The target is the protein component of ribonuclease P from a Parcubacteria group bacterium, or possibly one domain of it. The site spans one face of a helix and the neighbouring strands and loops.

Target sequence: MFKKSERVTKREFTDFFATGKRHHFPLCSIITLPFPKRKVAVVVSKKVVKSAVKRNLIKRRVFAVLHNELSSSNYKGVLLVIVKPAFATLSRKQAAEEFRSIIAQVIKSA

Starting nanobody (VHH): QVQLVESGGGSVQAGGSLRLSCAASGSTSNIFIYGWFRQAPGKEREGVAALFPRYGATYYADSVKGRFTVSLDNAKNTVYLQMNSLKPEDTALYYCAALPPGGGHGLGPESFQYWGQGTQVTVSA

In silico complex, binder last:
Amino acid sequence: MFKKSERVTKREFTDFFATGKRHHFPLCSIITLPFPKRKVAVVVSKKVVKSAVKRNLIKRRVFAVLHNELSSSNYKGVLLVIVKPAFATLSRKQAAEEFRSIIAQVIKSA
Amino acid sequence: QVQLVESGGGSVQAGGSLRLSCAASGSTSNIFIYGWFRQAPGKEREGVAALFPRYGATYYADSVKGRFTVSLDNAKNTVYLQMNSLKPEDTALYYCAALPPGGGHGLGPESFQYWGQGTQVTVSA
């Protein structure tokens, strides 16, 4: 679980999103920016799925994968995840594996 | 419009210290990131340090971490780079740069909108 201080505030999101480096994938877009602390956010819009309950579930699942990958690599910096509609078309297992691979790739290139 | 003027470069022996200054003028209240970059002969310009005025956060390249400190004097609109324990490989032309909100993507030199003229730092063995 990410600490409260590792979660991006509304003002921080606006600043980081506007300036961060974009990484585009079929399942999501990732925004990264060098920063001395780990700062994370996950966005799941109504375009991904209408149900708020399902959006929150996707968000929790994405955060769990993200936490494992960033912690195992000792990643520091901004990392924002913008989930795309294609994420909701995959099985839970397929989505998790694809997202894990994406995060590993971004961490290596960030 | 932002203008940046660096000063404080010079020659020192290895192990010595220098403090670079970057006087910023113009629309300085709208700067999201100040950056220090350097370019050695025959090499690409590389990021050295960054400062986020709104957050008071600083970021350093691994090669200078623990030796260099970036700071901002808001009253003077001047960014400093304190360089300690200097090595011959720190020899380069040092640039101050500024990035307003929504400009550029990432911290590479291509992202920064405003640049100073550069100040030379030479470290002899």

All structures and outcomes here were computed, and none was checked by experiment. Numbering runs sequentially along each chain, with no antibody scheme. Changes were always made in the binder, and "the parent" means the best design at that point.

The first mutant was Y59G/G106A. In CDR2, Y59 had rested against target P34 and F35, while G106 in CDR3 had shared a backbone hydrogen bond with target T19. Predicted engagement with the target faded sharply, and no reliable pose emerged. Losing the ring or crowding the glycine position could each have been responsible.

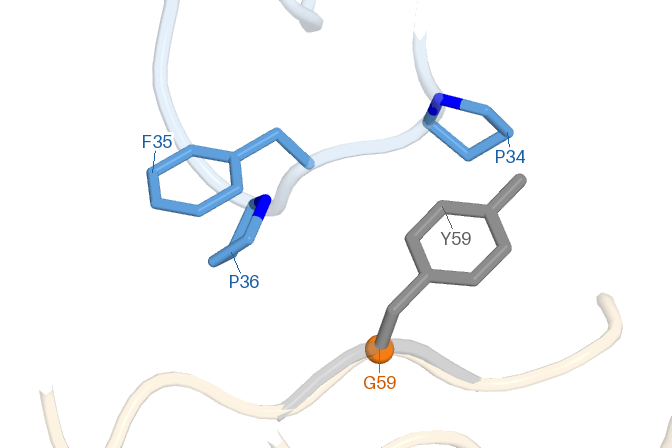
Y59G laid onto the parent's pose near target P34, F35 and P36, with the old side chain gray, the new one orange and target residues blue. In every panel, a dashed line is a polar contact in that particular model; the text follows the consensus of the predictions, so the two can differ.

F32Q/R54Y changed a CDR1 ring that lay against target D15, F16 and T19, and a CDR2 arginine that formed a salt bridge with target D15 close to R11. With the parent as the baseline, it greatly lowered predicted affinity. The binder could not be placed with confidence, perhaps because it had given up both nonpolar packing and a charge pair on the helix.

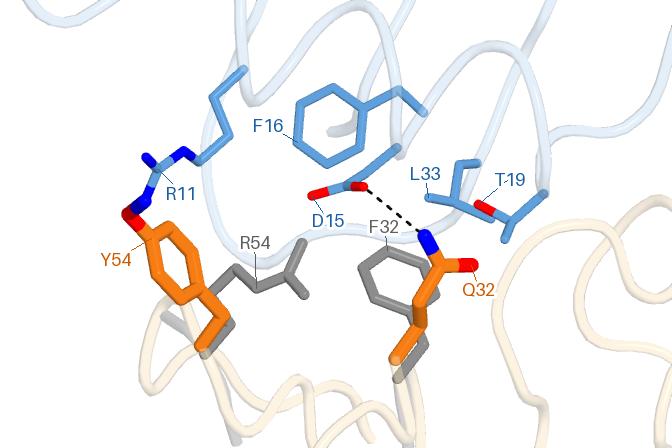
F32Q/R54Y with target R11, D15, F16, T19 and L33.

R54Q/Y59F replaced that same partner of target D15, along with the tyrosine on target P34 and F35. What it did, basically, was cut modelled binding severely, leaving no dependable pose. Since phenylalanine keeps the ring, I would suspect the missing salt bridge, but the two changes were not separated.

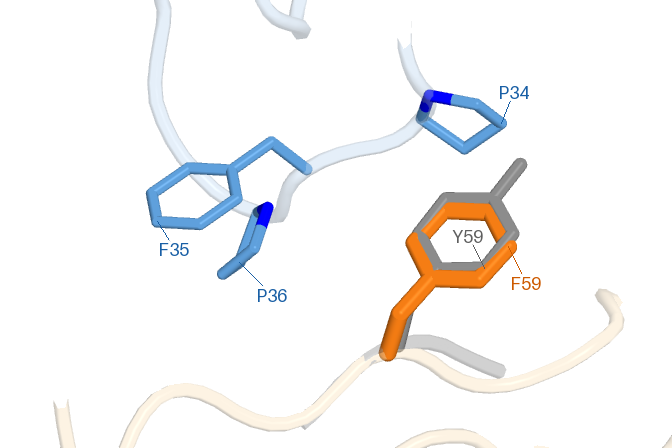
Y59F beside target P34, F35 and P36.

F32M/F52W altered the ring on the target helix and a CDR2 ring that sat against target L33 and F35. According to the prediction, it made the binder much worse at holding the target. The pose shifted: M32 met target T19 and L33, and W52 lay along P34 to P36, hydrogen bonding to the P34 backbone. Despite some other new contacts, binder Y55 lost target E12 and binder A57 lost F35. The larger indole may not have fitted the original arrangement.

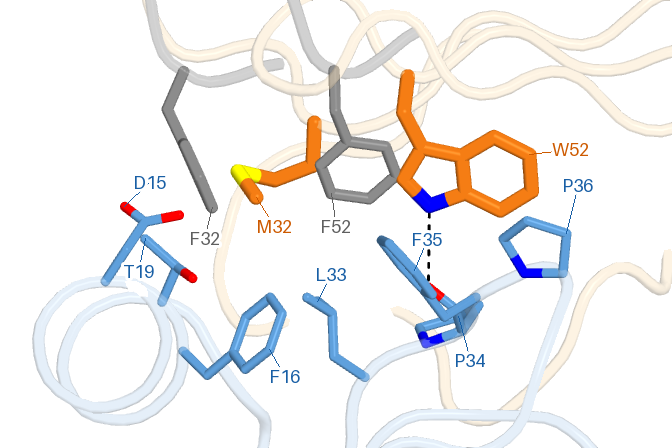
F32M/F52W with target D15, F16, T19 and L33 to P36.

Next came Y55I/Y59P. In CDR2, Y55 had leaned on target E12 and hydrogen bonded to D15, while Y59 had covered target P34 and F35. In terms of predicted binding, this was a long step backward, with no trustworthy pose. Isoleucine cannot supply that hydrogen bond, and proline may have distorted the binder's backbone.

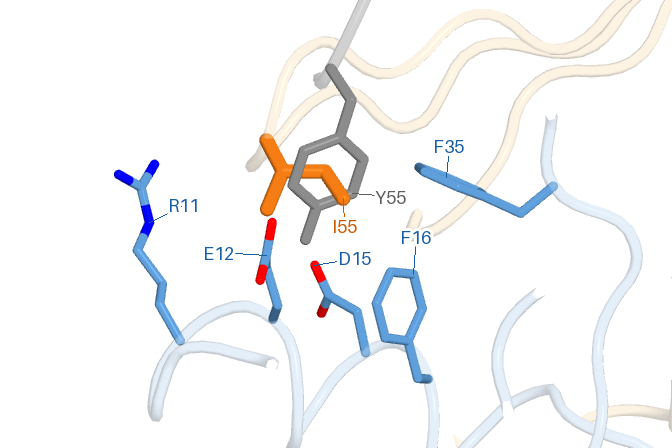
Y55I among target R11, E12, D15, F16 and F35.

Y55N/L107W shortened the residue facing target E12 and D15 and enlarged a CDR3 leucine that touched target L33 and P34. This mutant's computed engagement fell away steeply, and its placement was uncertain. Asparagine may have lacked the reach, or tryptophan the room.

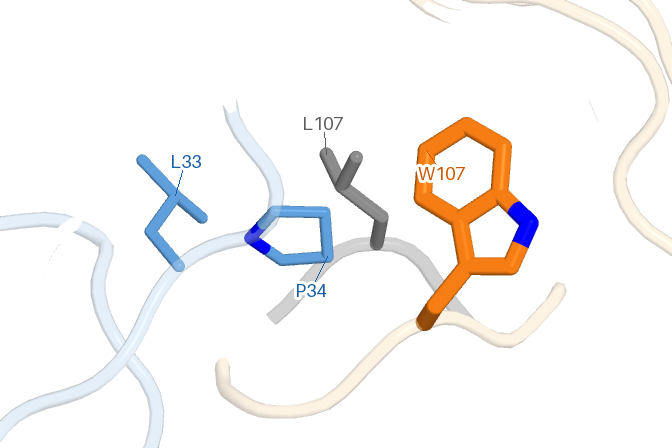
L107W laid onto the parent's pose beside target L33 and P34.

P101L/H105R lay entirely in CDR3. P101 had made no steady contact, and H105 had hydrogen bonded to target R22 and the G20 backbone. Against the parent, the pair raised predicted affinity, and both changes were carried forward. L101 now touched target D15, and binder R54 added packing there. R105 lay against target T19, G20 and R22. The extra packing plausibly outweighed having two arginines close together, though neither change can take the credit alone.

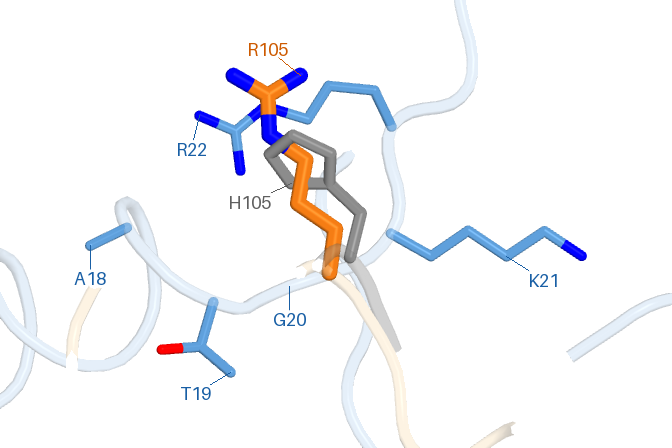
H105R alongside target A18 to R22.

R105E reversed the charge of the residue lying on target T19, G20 and R22. Basically, it reduced predicted binding by a wide margin. E105 only grazed target T19 to R22, although the binder's G102 backbone gained a hydrogen bond to T19. Glutamate looks like a natural partner for target R22, but the arginine's packing apparently mattered more than matching charges.

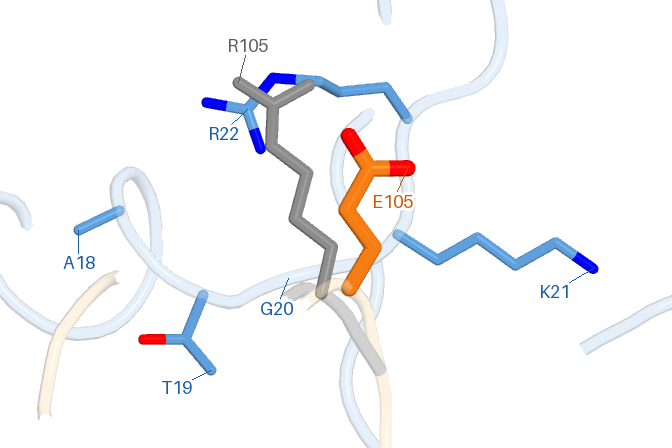
R105E alongside target A18 to R22.

G106R put a long side chain on the glycine whose backbone bonded to target T19. The prediction had the binder holding the target far less well, with no convincing pose. This single change suggests that the close backbone approach needs glycine's small size or conformational freedom, which would also fit the earlier mutant containing G106A.

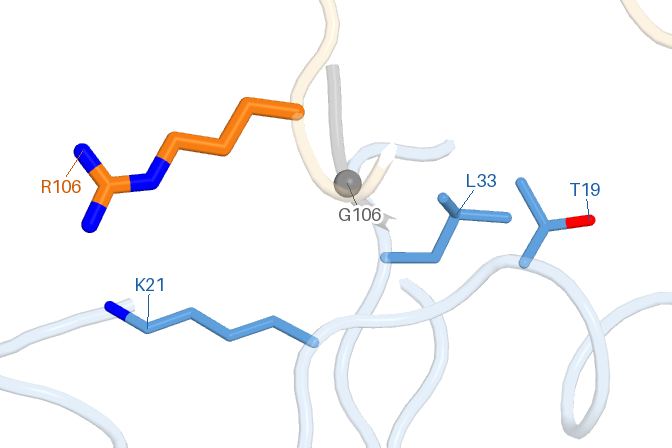
G106R near target T19, K21 and L33.

L101N/R105W replaced the leucine on target D15 and the arginine on target T19, G20 and R22. For modelled binding, it was a major setback. N101 hydrogen bonded to target D15 and T19, and W105 settled on target G20 and K21, but binder G106 lost its backbone bond to T19. The new polar contacts seemingly did not make up for a reseated loop.

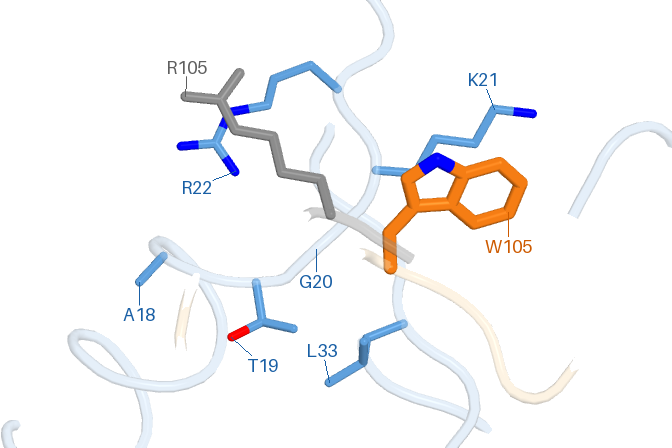
R105W with target A18 to R22 and L33.

R105K/L107Y kept a positive charge beside target R22 and put a ring where leucine had met target L33 and P34. Predicted engagement weakened greatly. K105 merely brushed target A18 and R22, Y107 found no stable contact, and binder Y59 lost target P34. Charge alone may be insufficient at 105, although the tyrosine could equally have caused the damage.

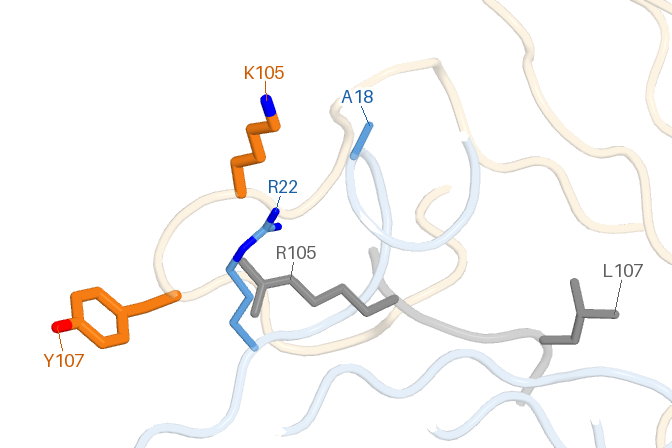
R105K/L107Y near target A18 and R22, with the parent laid onto the new pose.

T58A trimmed a CDR2 residue that only skimmed target P36. Relative to the parent, it raised computed affinity, and this mutant became the new parent. A58 skimmed P36 just as lightly, so the contacts do not explain the gain.

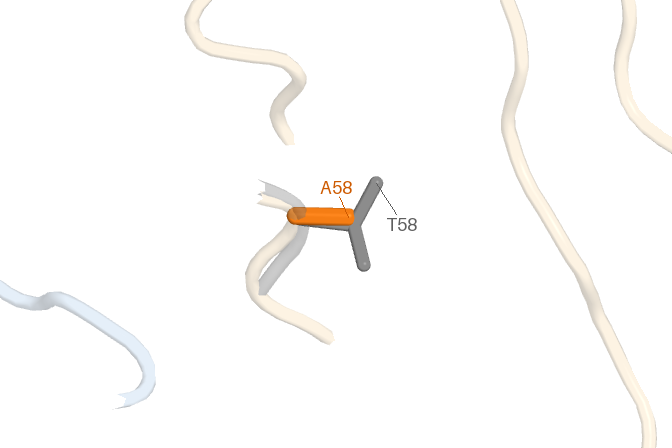
T58A, with no target residue close enough to be drawn.

A58T/R105T restored threonine at the edge of target P36 and shortened the arginine, which in this parent rested on target T19 and R22. The net effect was a large drop in predicted binding. T58 still hardly touched the target, T105 moved onto target G20 and K21, and binder G106 lost its bond to T19. Undoing the helpful alanine probably added to any cost at 105.

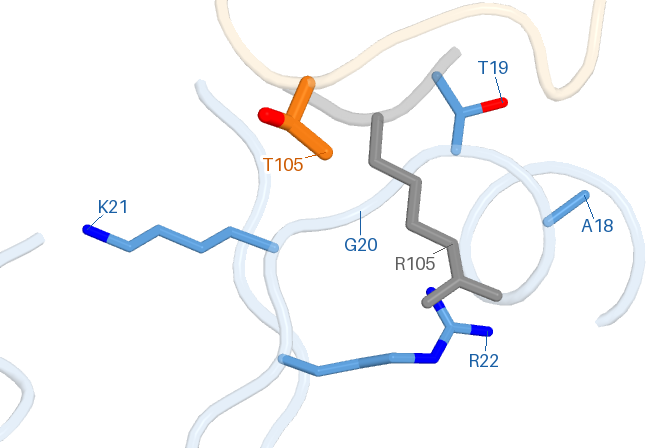
R105T alongside target A18 to R22.

R105F alone exchanged the arginine on target T19 and R22 for an aromatic ring. As modelled, it left the binder much poorer at holding the target. Like tryptophan and threonine, F105 sat on target G20 and K21. Farther away, binder F52, R54 and Y55 lost contacts with target L33, R11 and F16, respectively, while a few others formed. Arginine's reach across T19 and R22 may help seat the whole binder.

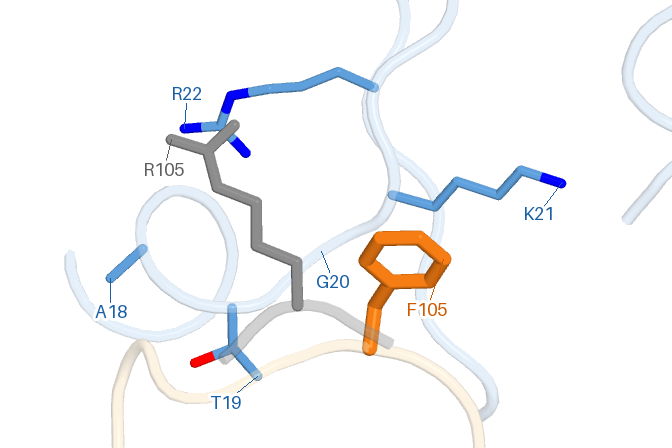
R105F alongside target A18 to R22.

L101I/G104N changed the leucine on target D15 and a CDR3 glycine that grazed target A18 and T19. In predicted binding, it was a big step back from the parent. I101 still met D15 and N104 brushed T19, while binder R54 lost its packing on target R11. Such small differences explain little, though either change might have restricted the loop's shape.

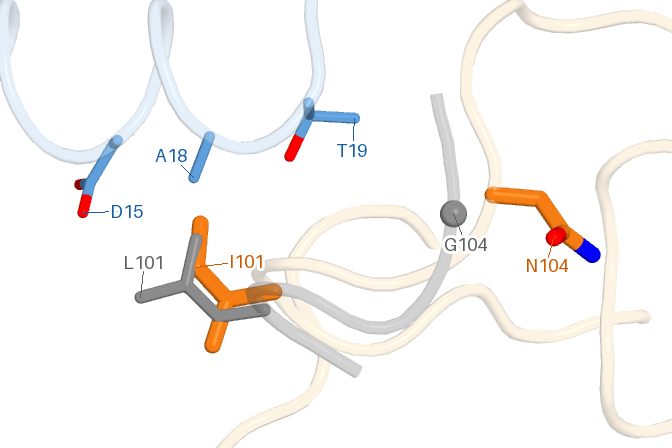
L101I/G104N with target D15, A18 and T19.

G103S added a small side chain at a CDR3 position with no lasting target contact. Expected engagement remained about steady, and the parent was kept. S103 also stayed clear of the target, which probably explains the tolerance, even though binder R54 and Y55 shed some contacts.

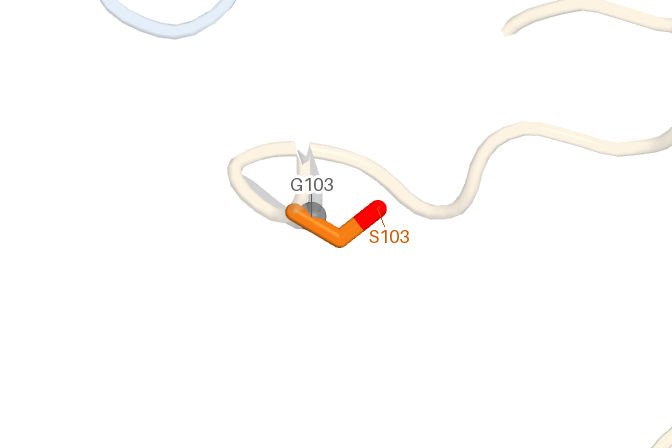
G103S, with no target residue near enough to be shown.

R54S/G104D removed the arginine that touched target R11 and paired with D15, and replaced the glycine near target A18 and T19. Compared with the parent, it lowered predicted affinity drastically and gave no reliable pose. Losing the salt bridge while adding an acid near an already acidic helix is a plausible cause.

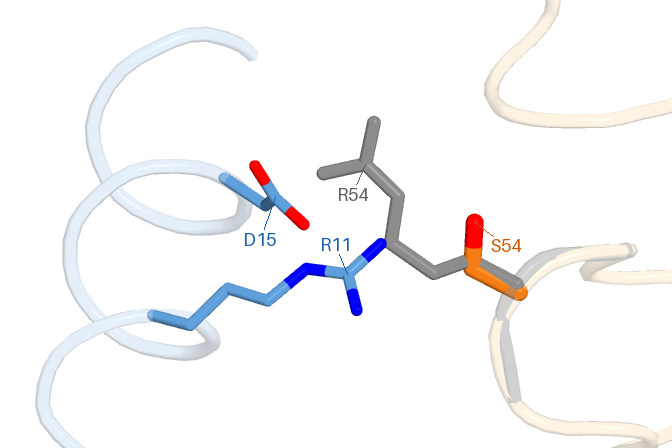
R54S beside target R11 and D15.

F52I/Y55E replaced two rings, F52 on target L33 and F35, and Y55 on target E12, D15, F16 and F35. What it did was reduce computed binding heavily. The binder shifted, I52 met target F16, E55 sat near the acidic target residues E12 and D15, and binder R54 lost its packing on the helix. Charge repulsion and lost aromatic surface probably both contributed.

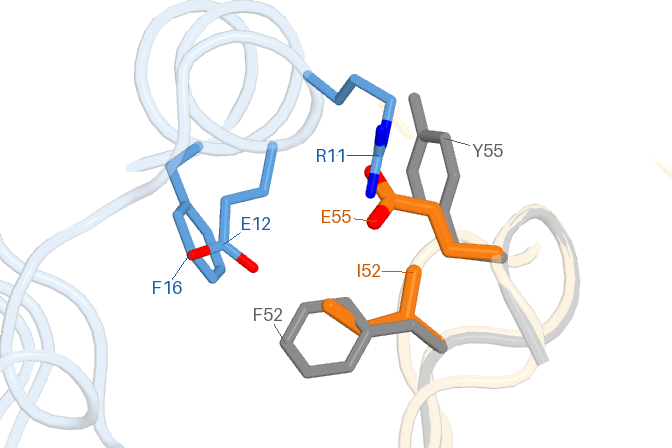
F52I/Y55E near target R11, E12 and F16, with the parent laid onto the new pose.

The best design overall was T58A/P101L/H105R. It had a confidently modelled interface and was predicted to bind far better than the starting nanobody.

Final sequence: QVQLVESGGGSVQAGGSLRLSCAASGSTSNIFIYGWFRQAPGKEREGVAALFPRYGAAYYADSVKGRFTVSLDNAKNTVYLQMNSLKPEDTALYYCAALPLGGGRGLGPESFQYWGQGTQVTVSA

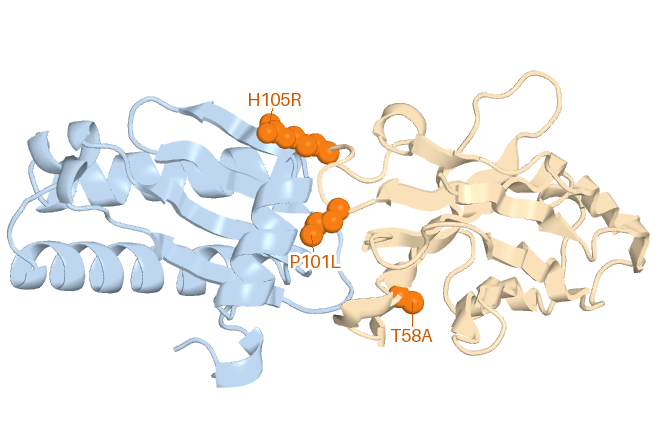
The whole final complex, with the target pale blue, the binder pale orange and the side chains of T58A/P101L/H105R as orange spheres.

For this target, the predictions favored a binder that covers both the helix and the nonpolar stretch from L33 to P36. On the helix, that meant aromatic F32 and Y55, with the target's D15 held by a salt bridge from R54, a hydrogen bond from Y55 and packing from L101. On the nonpolar stretch, it meant the binder's F52 and Y59 rings, small A57 and medium-sized L107. Most of these preferences rest on contacts and paired changes, so they are tentative.

Single changes gave firmer support for three binder positions: arginine at 105 lying across target T19 and R22, glycine at 106 for the backbone bond to T19, and alanine over threonine at 58. Position 103 tolerated serine. The predictions argued against acids at 55 or 105, extra bulk at 52, 104, 106 or 107, and giving up the rings or the R54 salt bridge.